# Designing a minibinder for a Xanthomonas DUF4279 protein

The target is a DUF4279 domain-containing protein from Xanthomonas.

Target sequence: MTEDSYKISLRIWHPTSSSSTIVDEVGLKSNFLQSVGDRRKNPNGNELDGFYKQSYCTFSIAEKVCGCFVDGLNSALPLLKEKRDYFSQVRREGGRLDLFVGVFVESSSGFILKYVDMGALADLGIDLSVEFYI

Starting binder: MKMTKEELRELFDENEEELKELIKEYEVDPFERASEKVDFMFEHGFKEILEEKFGEVKNADEETLKEVVLEYMN

The predicted pose of the binder on its target:
């Protein structure tokens, strides 16, 4: 009840691949898609000057789960490892990736990220971005 | 003659409700970090909306404007 909860998203920035290409390669539920080369638009759909200089795509890994995010991360690692070659391709093409973790904090808490898990993320070339919501 | 942070804060303090209503139009939330939300808003036309509503902000450096808007992202 007073336990923390979390969400995890995979995020990809790519200077040349379209959002549809990224979605096809990742094959996960997408949350937000923006494609390089599309005309900039405000939220009402009105056109702005210029075009997006890179694609930005986010994908759901965990949708608000009770507990420590490290458990969600560990559960996701096998799936992410299956896409290792694509992640390497993204980086070679000038893109970047991270895992965004949102932690909904209920009280003072902490976590242990074991060196094996840190190694797995490093091998995938994925940063871990953590934000705490109070 | 660029607007200072203090001048922008004064403007936005006097118009806080209006500013927050404009921010609410960007509550499609692909980002959880406040600074990323501000960057997203400016990438999607927020500066132009501010300039239309508050003409004075045309005299503000964009990075200064972003920094001040961030203070109102509660």
């Amino acid at each position: 009840m007073t336990e923390d909860s979390y969400k995890i998203s995979l995020r990809i920035w790519h200077p040349t691949s379209s959002s549809s290409t990224i979605v096809d390669e990742v094959g996960l539920k997408s949350n937000f898609l923006q494609s390089v080369g599309d005309r900039r638009k405000n939220p009402n759909g009105n056109e702005l000057d210029g075009f997006y200089k890179q694609s930005y795509c986010t994908f759901s890994i965990a949708e608000k789960v009770c507990g420590c995010f490290v458990d969600g991360l560990n559960s996701a690692l096998p799936l992410l490892k299956e896409k290792r070659d694509y992640f390497s391709q993204v980086r070679r093409e000038g893109g970047r990736l991270d895992l965004f973790v949102g932690v909904f904090v209920e009280s003072s808490s902490g976590f242990i990220l074991k060196y094996v898990d840190m190694g797995a993320l490093a091998d995938l070339g994925i940063d871990l971005s953590v934000e705490f919501y109070i | 003659m660029k607007m200072t942070k203090e001048e922008l804060r004064e403007l936005f303090d006097e118009n806080e409700e209006e500013l927050k209503e404009l921010i609410k139009e960007y509550e499609v939330d692909p980002f959880e970090r406040a600074s990323e939300k501000v960057d997203f808003m400016f990438e999607h036309g927020f500066k132009e909306i501010l300039e239309e509503k508050f003409g004075e902000v045309k005299n503000a450096d964009e990075e200064t404007l972003k920094e001040v808007v961030l203070e109102y992202m509660n």

Every structure and binding outcome here is computed, not measured.

## 1. Glu43Arg

Q: Would Glu43Arg, in the binder's second helix, be a predicted gain or loss for binding?

A: A predicted loss, so the starting design remains the running best. The substitution reverses a charge, but neither design docks convincingly, so contacts cannot explain the result.

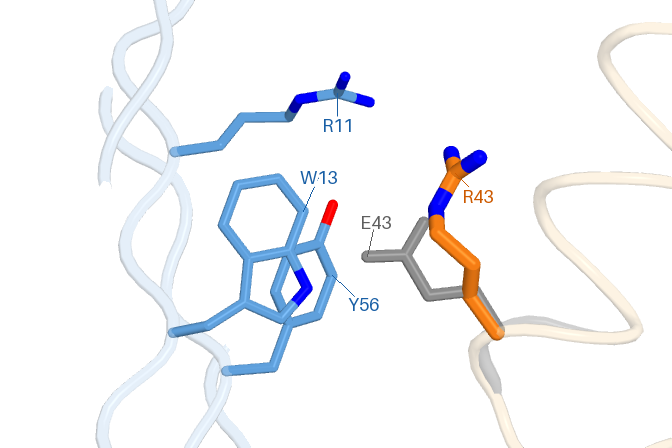
Glu43Arg with the earlier binder overlaid on the new pose, showing the old side chain in gray, the new in orange, and target Arg11, Trp13 and Tyr56 in blue. Here and below, any dashes link polar atoms that lie close in one sampled model; the description keeps to bonds found in a majority of the models.

## 2. Glu25Ile + Phe31His + Arg33Ser

Q: Does Glu25Ile + Phe31His + Arg33Ser sacrifice predicted binding strength?

A: Yes, predicted strength drops. The first helix and following loop lose two charges and a phenyl ring, but the binder's placement stays uncertain, as does the cause.

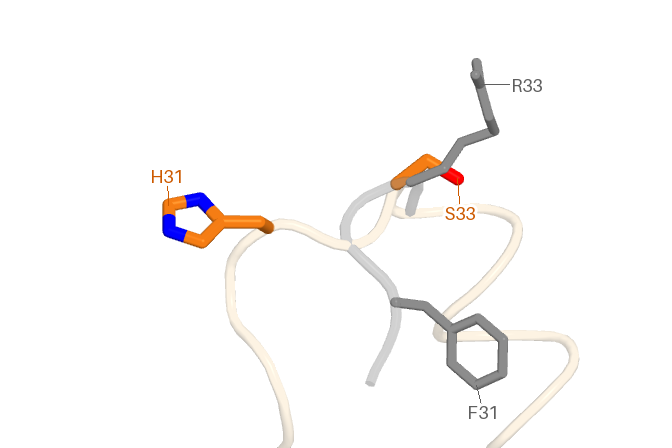
Phe31His + Arg33Ser, with the earlier binder overlaid on the new pose.

## 3. Glu32Ile

Q: Glu32Ile: keep or toss, going by predicted binding?

A: Keep; predicted binding improves, making this the running best. The binder now has a credible pose, with loop residue Ile32 grazing target Arg11, Tyr56, Phe100 and Tyr133. Removing a charge beside this largely aromatic patch may matter more than those light contacts.

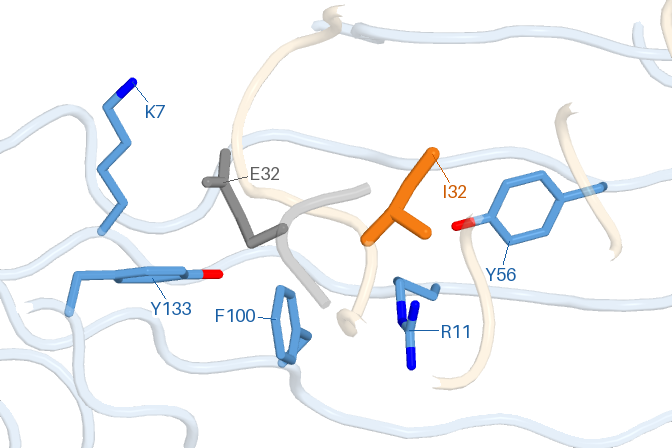
Glu32Ile beside target Lys7, Arg11, Tyr56, Phe100 and Tyr133.

## 4. Phe54Tyr + Glu56Ile

Q: Is the Phe54Tyr + Glu56Ile variant predicted to bind more strongly?

A: Yes, it is modelled as stronger, and both substitutions carry forward. Neither position, in a loop and the fourth helix respectively, consistently touches the target before or after, suggesting an indirect effect. Elsewhere, binder Glu25 gains a hydrogen bond to target Asn44, and binder Val28 and Asp29 settle against target Phe32, although Asp29 loses its salt bridge to target Lys7.

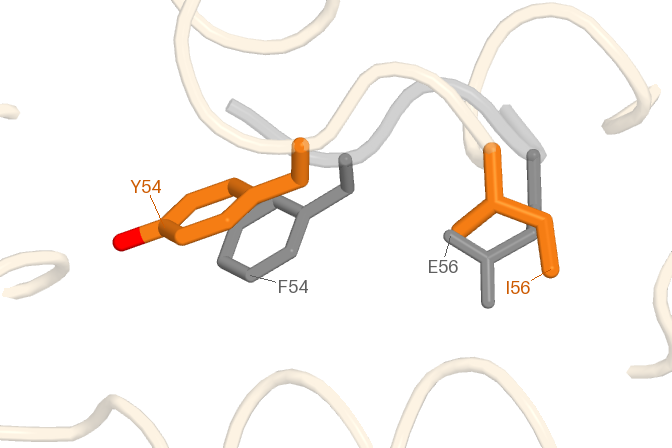
Phe54Tyr + Glu56Ile, with no target residue near enough to draw.

## 5. Val28Arg + Phe31Gln + His44Thr

Q: If we swap in Val28Arg + Phe31Gln + His44Thr, does the modelled hold on the target change?

A: Yes, the predicted hold weakens. In the binder's loop, Val28 rests against target Phe32 and Pro43, whereas Arg28 only brushes the proline. Binder Phe31 covers target Lys7, Ser9, Phe100 and Gly102; Gln31 retains only the serine among these, while adding hydrogen bonds to target Arg11, Tyr56 and Thr58. In the second helix, His44Thr trades a hydrogen bond to target Gln34 and packing against target Tyr52 for glancing contacts.

Neighboring contacts also rearrange. The new polar interactions may not repay the lost packing, though no single substitution can be blamed.

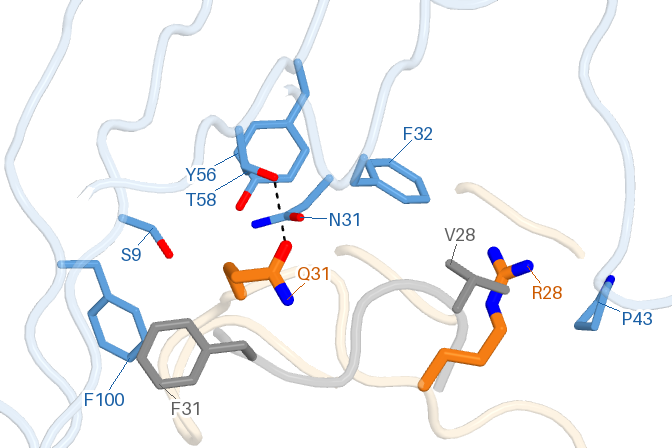
Val28Arg + Phe31Gln near target Ser9, Phe32, Pro43, Tyr56, Thr58 and Phe100.

## 6. Phe42Tyr + Gly45Tyr

Q: Would Phe42Tyr + Gly45Tyr be a gain or a loss for computed binding?

A: A large predicted loss. In the running best, Phe42 makes a backbone hydrogen bond with target Arg40, and Gly45 skims target Arg40 and Leu48. The variant has no reliable placement, perhaps because the turn after the second helix cannot fit a ring in place of glycine.

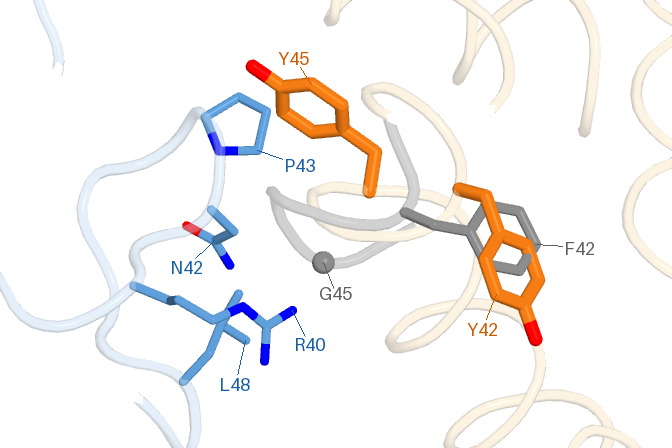
Phe42Tyr + Gly45Tyr overlaid on the earlier pose, near target Arg40, Asn42, Pro43 and Leu48.

## 7. His44Glu

Q: Does His44Glu sacrifice modelled binding strength?

A: Yes, predicted strength falls sharply, and docking becomes uncertain. The binder's histidine both hydrogen-bonds to target Gln34 and lies against target Tyr52. A flexible, negatively charged glutamate probably cannot fill both roles.

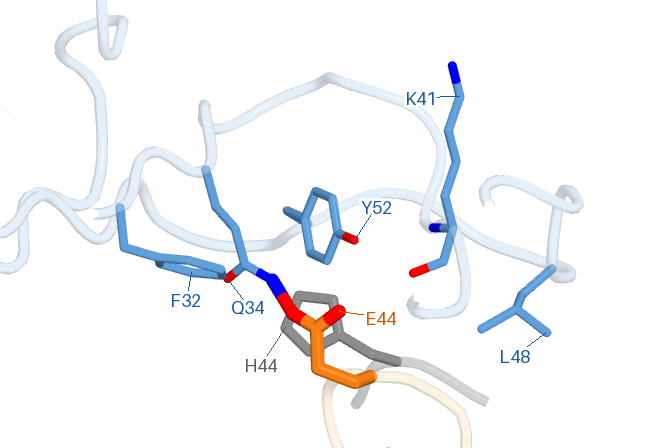
His44Glu beside target Phe32, Gln34, Lys41, Leu48 and Tyr52.

## 8. Glu36Asp

Q: Glu36Asp: keep or toss, for expected binding?

A: Toss; predicted binding worsens. Either acid forms a salt bridge from the second helix to target Arg11, but aspartate's shorter reach may shift the binder. Consistent with that, binder Asp29 loses contact with target Phe32 and Tyr56, while binder Pro30 gains a backbone hydrogen bond to target Tyr133.

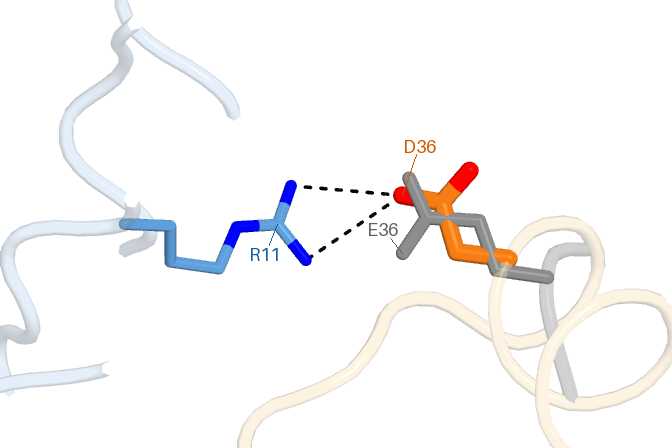
Glu36Asp beside target Arg11.

## 9. Tyr26Pro + Phe31Ile + Glu43Gln

Q: Is Tyr26Pro + Phe31Ile + Glu43Gln expected to give a stronger binder?

A: No, it is predicted to be far weaker, with no dependable pose. The binder gives up the Tyr26 ring against target Asn42 and Pro43, the Phe31 ring on the target's strands, and the charge of Glu43, which contacts target Gln34, Arg40 and Tyr52. Proline may also disrupt the first helix, but these effects cannot be separated.

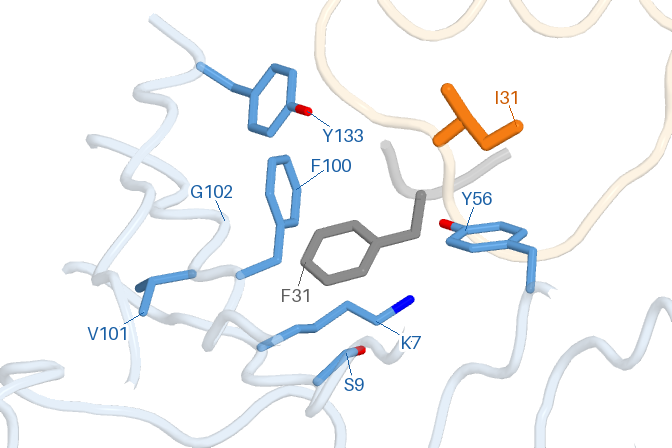
Phe31Ile near target Lys7, Ser9, Phe100 and Gly102.

## 10. Asp29Thr + Phe42Ile + His44Ser

Q: With Asp29Thr + Phe42Ile + His44Ser swapped in, is the binder predicted to hold on differently?

A: Yes, its modelled hold is much weaker. Binder Thr29 lacks aspartate's contacts with target Phe32 and Tyr56, and binder Ile42 loses the backbone bond to target Arg40. Binder positions 43 and 44 both let go of target Gln34 and Tyr52. Serine may be too small to replace histidine, though all three substitutions could contribute.

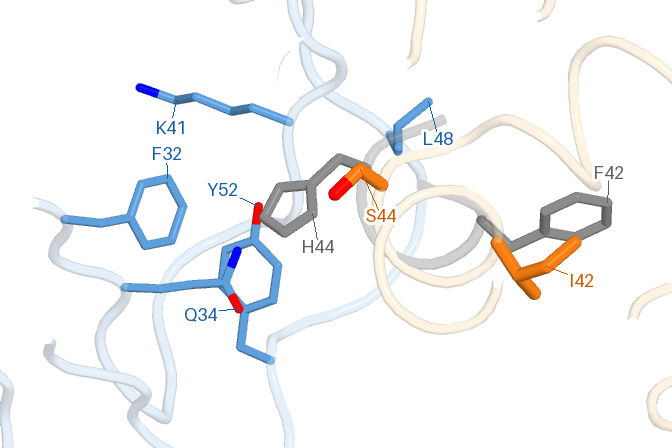
Phe42Ile + His44Ser near target Phe32, Gln34, Lys41, Leu48 and Tyr52.

## 11. Asp29Pro + Phe40Glu

Q: Would Asp29Pro + Phe40Glu be a predicted gain or loss for binding?

A: A large predicted loss, leaving the pose unresolved. Binder Asp29 and Phe40 both contact target Phe32 and Tyr56 in the running best. Proline cannot supply aspartate's side-chain hydrogen bonding, and glutamate probably suits this aromatic surface poorly.

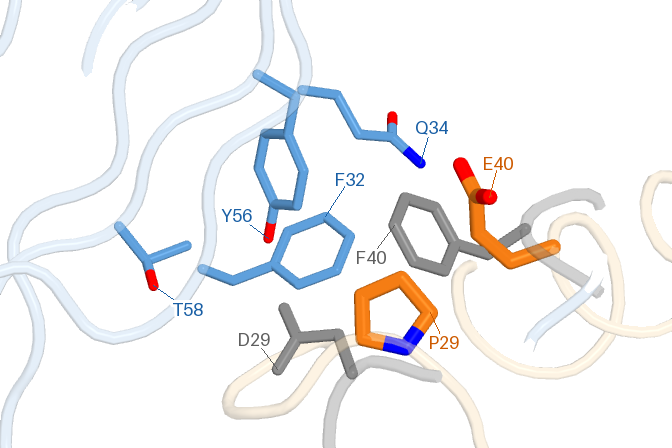
Asp29Pro + Phe40Glu near target Phe32, Gln34, Tyr56 and Thr58.

## 12. Glu27Ser + Val28Ile + Phe42Val

Q: Does Glu27Ser + Val28Ile + Phe42Val sacrifice computed binding strength?

A: No, predicted strength improves, and this becomes the running best. Binder position 27 still has no stable target contact, Ile28 keeps valine's contacts with target Phe32 and Pro43, and binder Val42 preserves the backbone bond to target Arg40. Isoleucine may fill its space better, but the unchanged contacts leave the cause open.

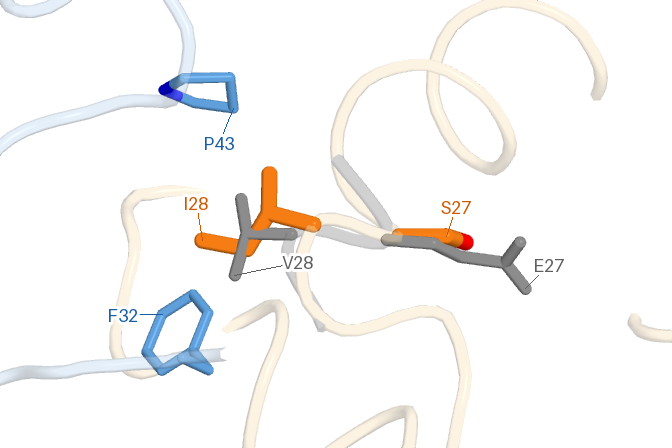
Glu27Ser + Val28Ile near target Phe32 and Pro43.

## 13. Leu65Met + Met73Ile

Q: Leu65Met + Met73Ile: keep or toss, for modelled binding?

A: Keep; predicted binding improves, and both join the running best. These positions, in the fifth helix and the tail, make no lasting target contact in either design, so contacts do not explain the gain.

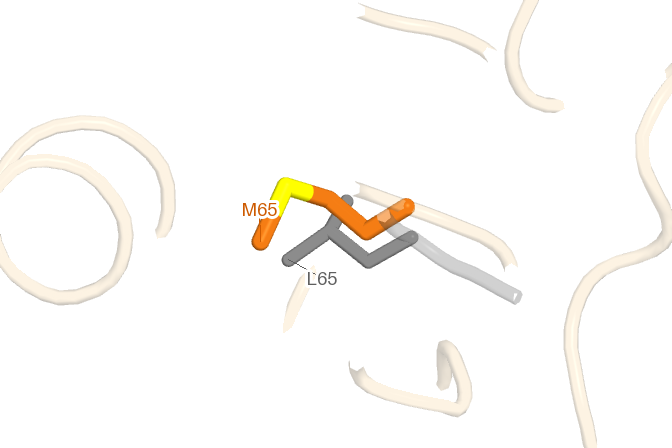
Leu65Met, with no target residue near enough to draw.

## 14. Arg33Leu + Ala34Asn

Q: Is the Arg33Leu + Ala34Asn variant a stronger binder in the predictions?

A: No, it is predicted to be much weaker. Binder Arg33, just before the second helix, lies against target Phe100, hydrogen-bonds to target Ser129 and forms a salt bridge with target Glu131. Leucine offers only packing. Binder Asn34 still hydrogen-bonds to that glutamate, as Ala34 does through the backbone, but apparently cannot compensate. Binder Glu25, Ile28 and Asp29 also lose contacts.

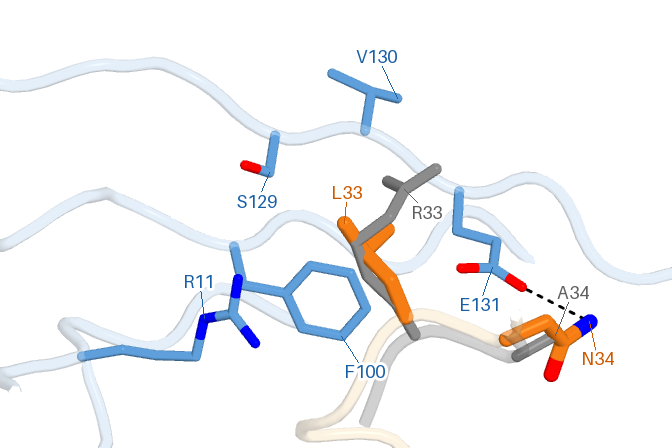
Arg33Leu + Ala34Asn near target Phe100, Ser129 and Glu131.

## 15. Ile28Gln + Arg33Gln

Q: If we swap in Ile28Gln + Arg33Gln, does the predicted hold change?

A: Yes, the predicted hold weakens greatly, and no clear pose emerges. Glutamine is probably too polar to replace isoleucine against target Phe32 and Pro43, and it lacks arginine's charge for pairing with target Glu131.

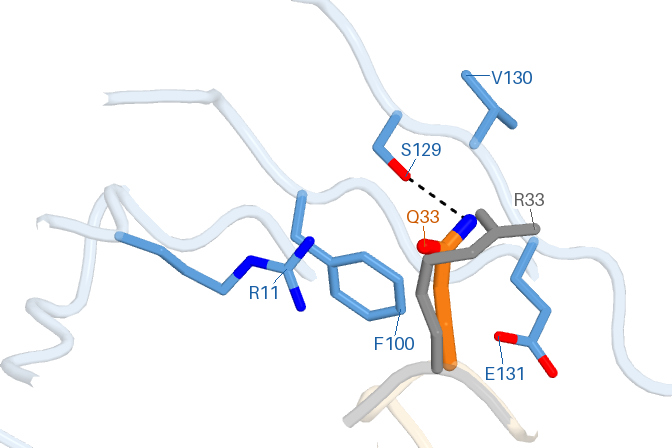
Arg33Gln near target Phe100, Ser129 and Glu131.

## 16. Ile32Met + Arg33Ser

Q: Would Ile32Met + Arg33Ser be a gain or a loss for expected binding?

A: A large predicted loss, with no trustworthy docking. Methionine replaces a lightly contacting isoleucine, while short, neutral serine cannot reproduce arginine's salt bridge to target Glu131. The latter seems the likelier cause, although it is not tested alone.

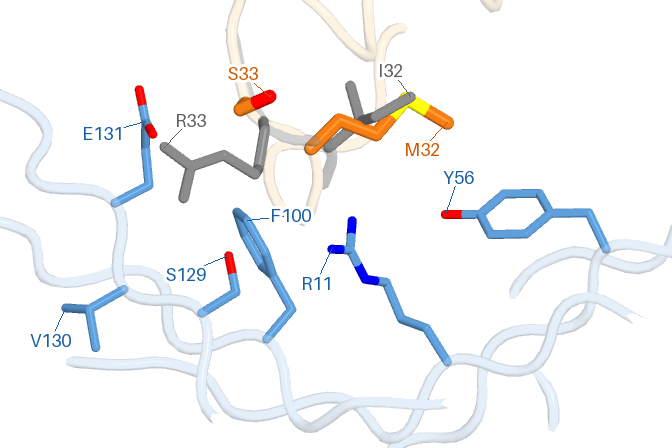
Ile32Met + Arg33Ser near target Arg11, Tyr56, Phe100, Ser129 and Glu131.

## The resulting design and its lessons

Variant 13 is the overall best, with a confidently modelled interface and far better predicted binding than the start. It carries Glu27Ser + Val28Ile + Glu32Ile + Phe42Val + Phe54Tyr + Glu56Ile + Leu65Met + Met73Ile.

Final binder: MKMTKEELRELFDENEEELKELIKEYSIDPFIRASEKVDFMVEHGFKEILEEKYGIVKNADEETMKEVVLEYIN

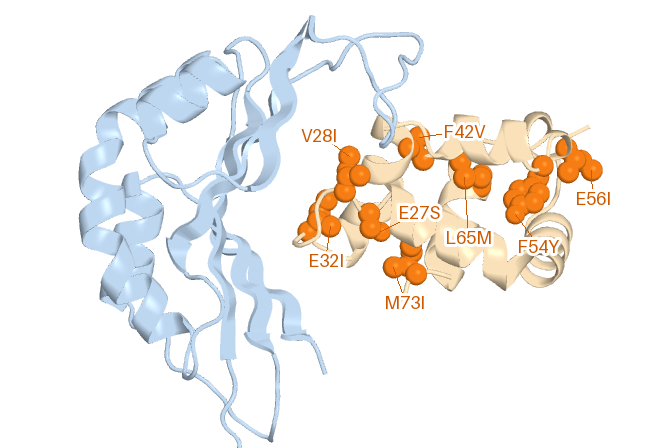
The final complex, with the target pale blue, the binder pale orange and side chains that differ from the start as orange spheres.

In the binder's first loop, the predictions favor an aliphatic residue at 28 against target Phe32 and Pro43, aspartate at 29 for target Tyr56, and phenylalanine at 31 across the target's strands. They also favor isoleucine over glutamate at 32, and arginine at 33 for target Ser129 and Glu131.

In the second helix, they favor glutamate at 36 for target Arg11, an aromatic ring at 40 against target Phe32 and Tyr56, and glutamate at 43 with histidine at 44 for target Gln34 and Tyr52. On the flanks, binder Glu25 and Tyr26 meet the target's Asn42–Asn44 loop, and binder Glu48 pairs with target Arg40.

Single substitutions in a docked design support the preferences at binder positions 32, 36 and 44; the rest are less certain. The predictions argue against shortening Glu36 or making position 44 acidic and, more tentatively, against removing Arg33, replacing the binder's nonpolar contacts with polar ones, or adding bulk at Gly45.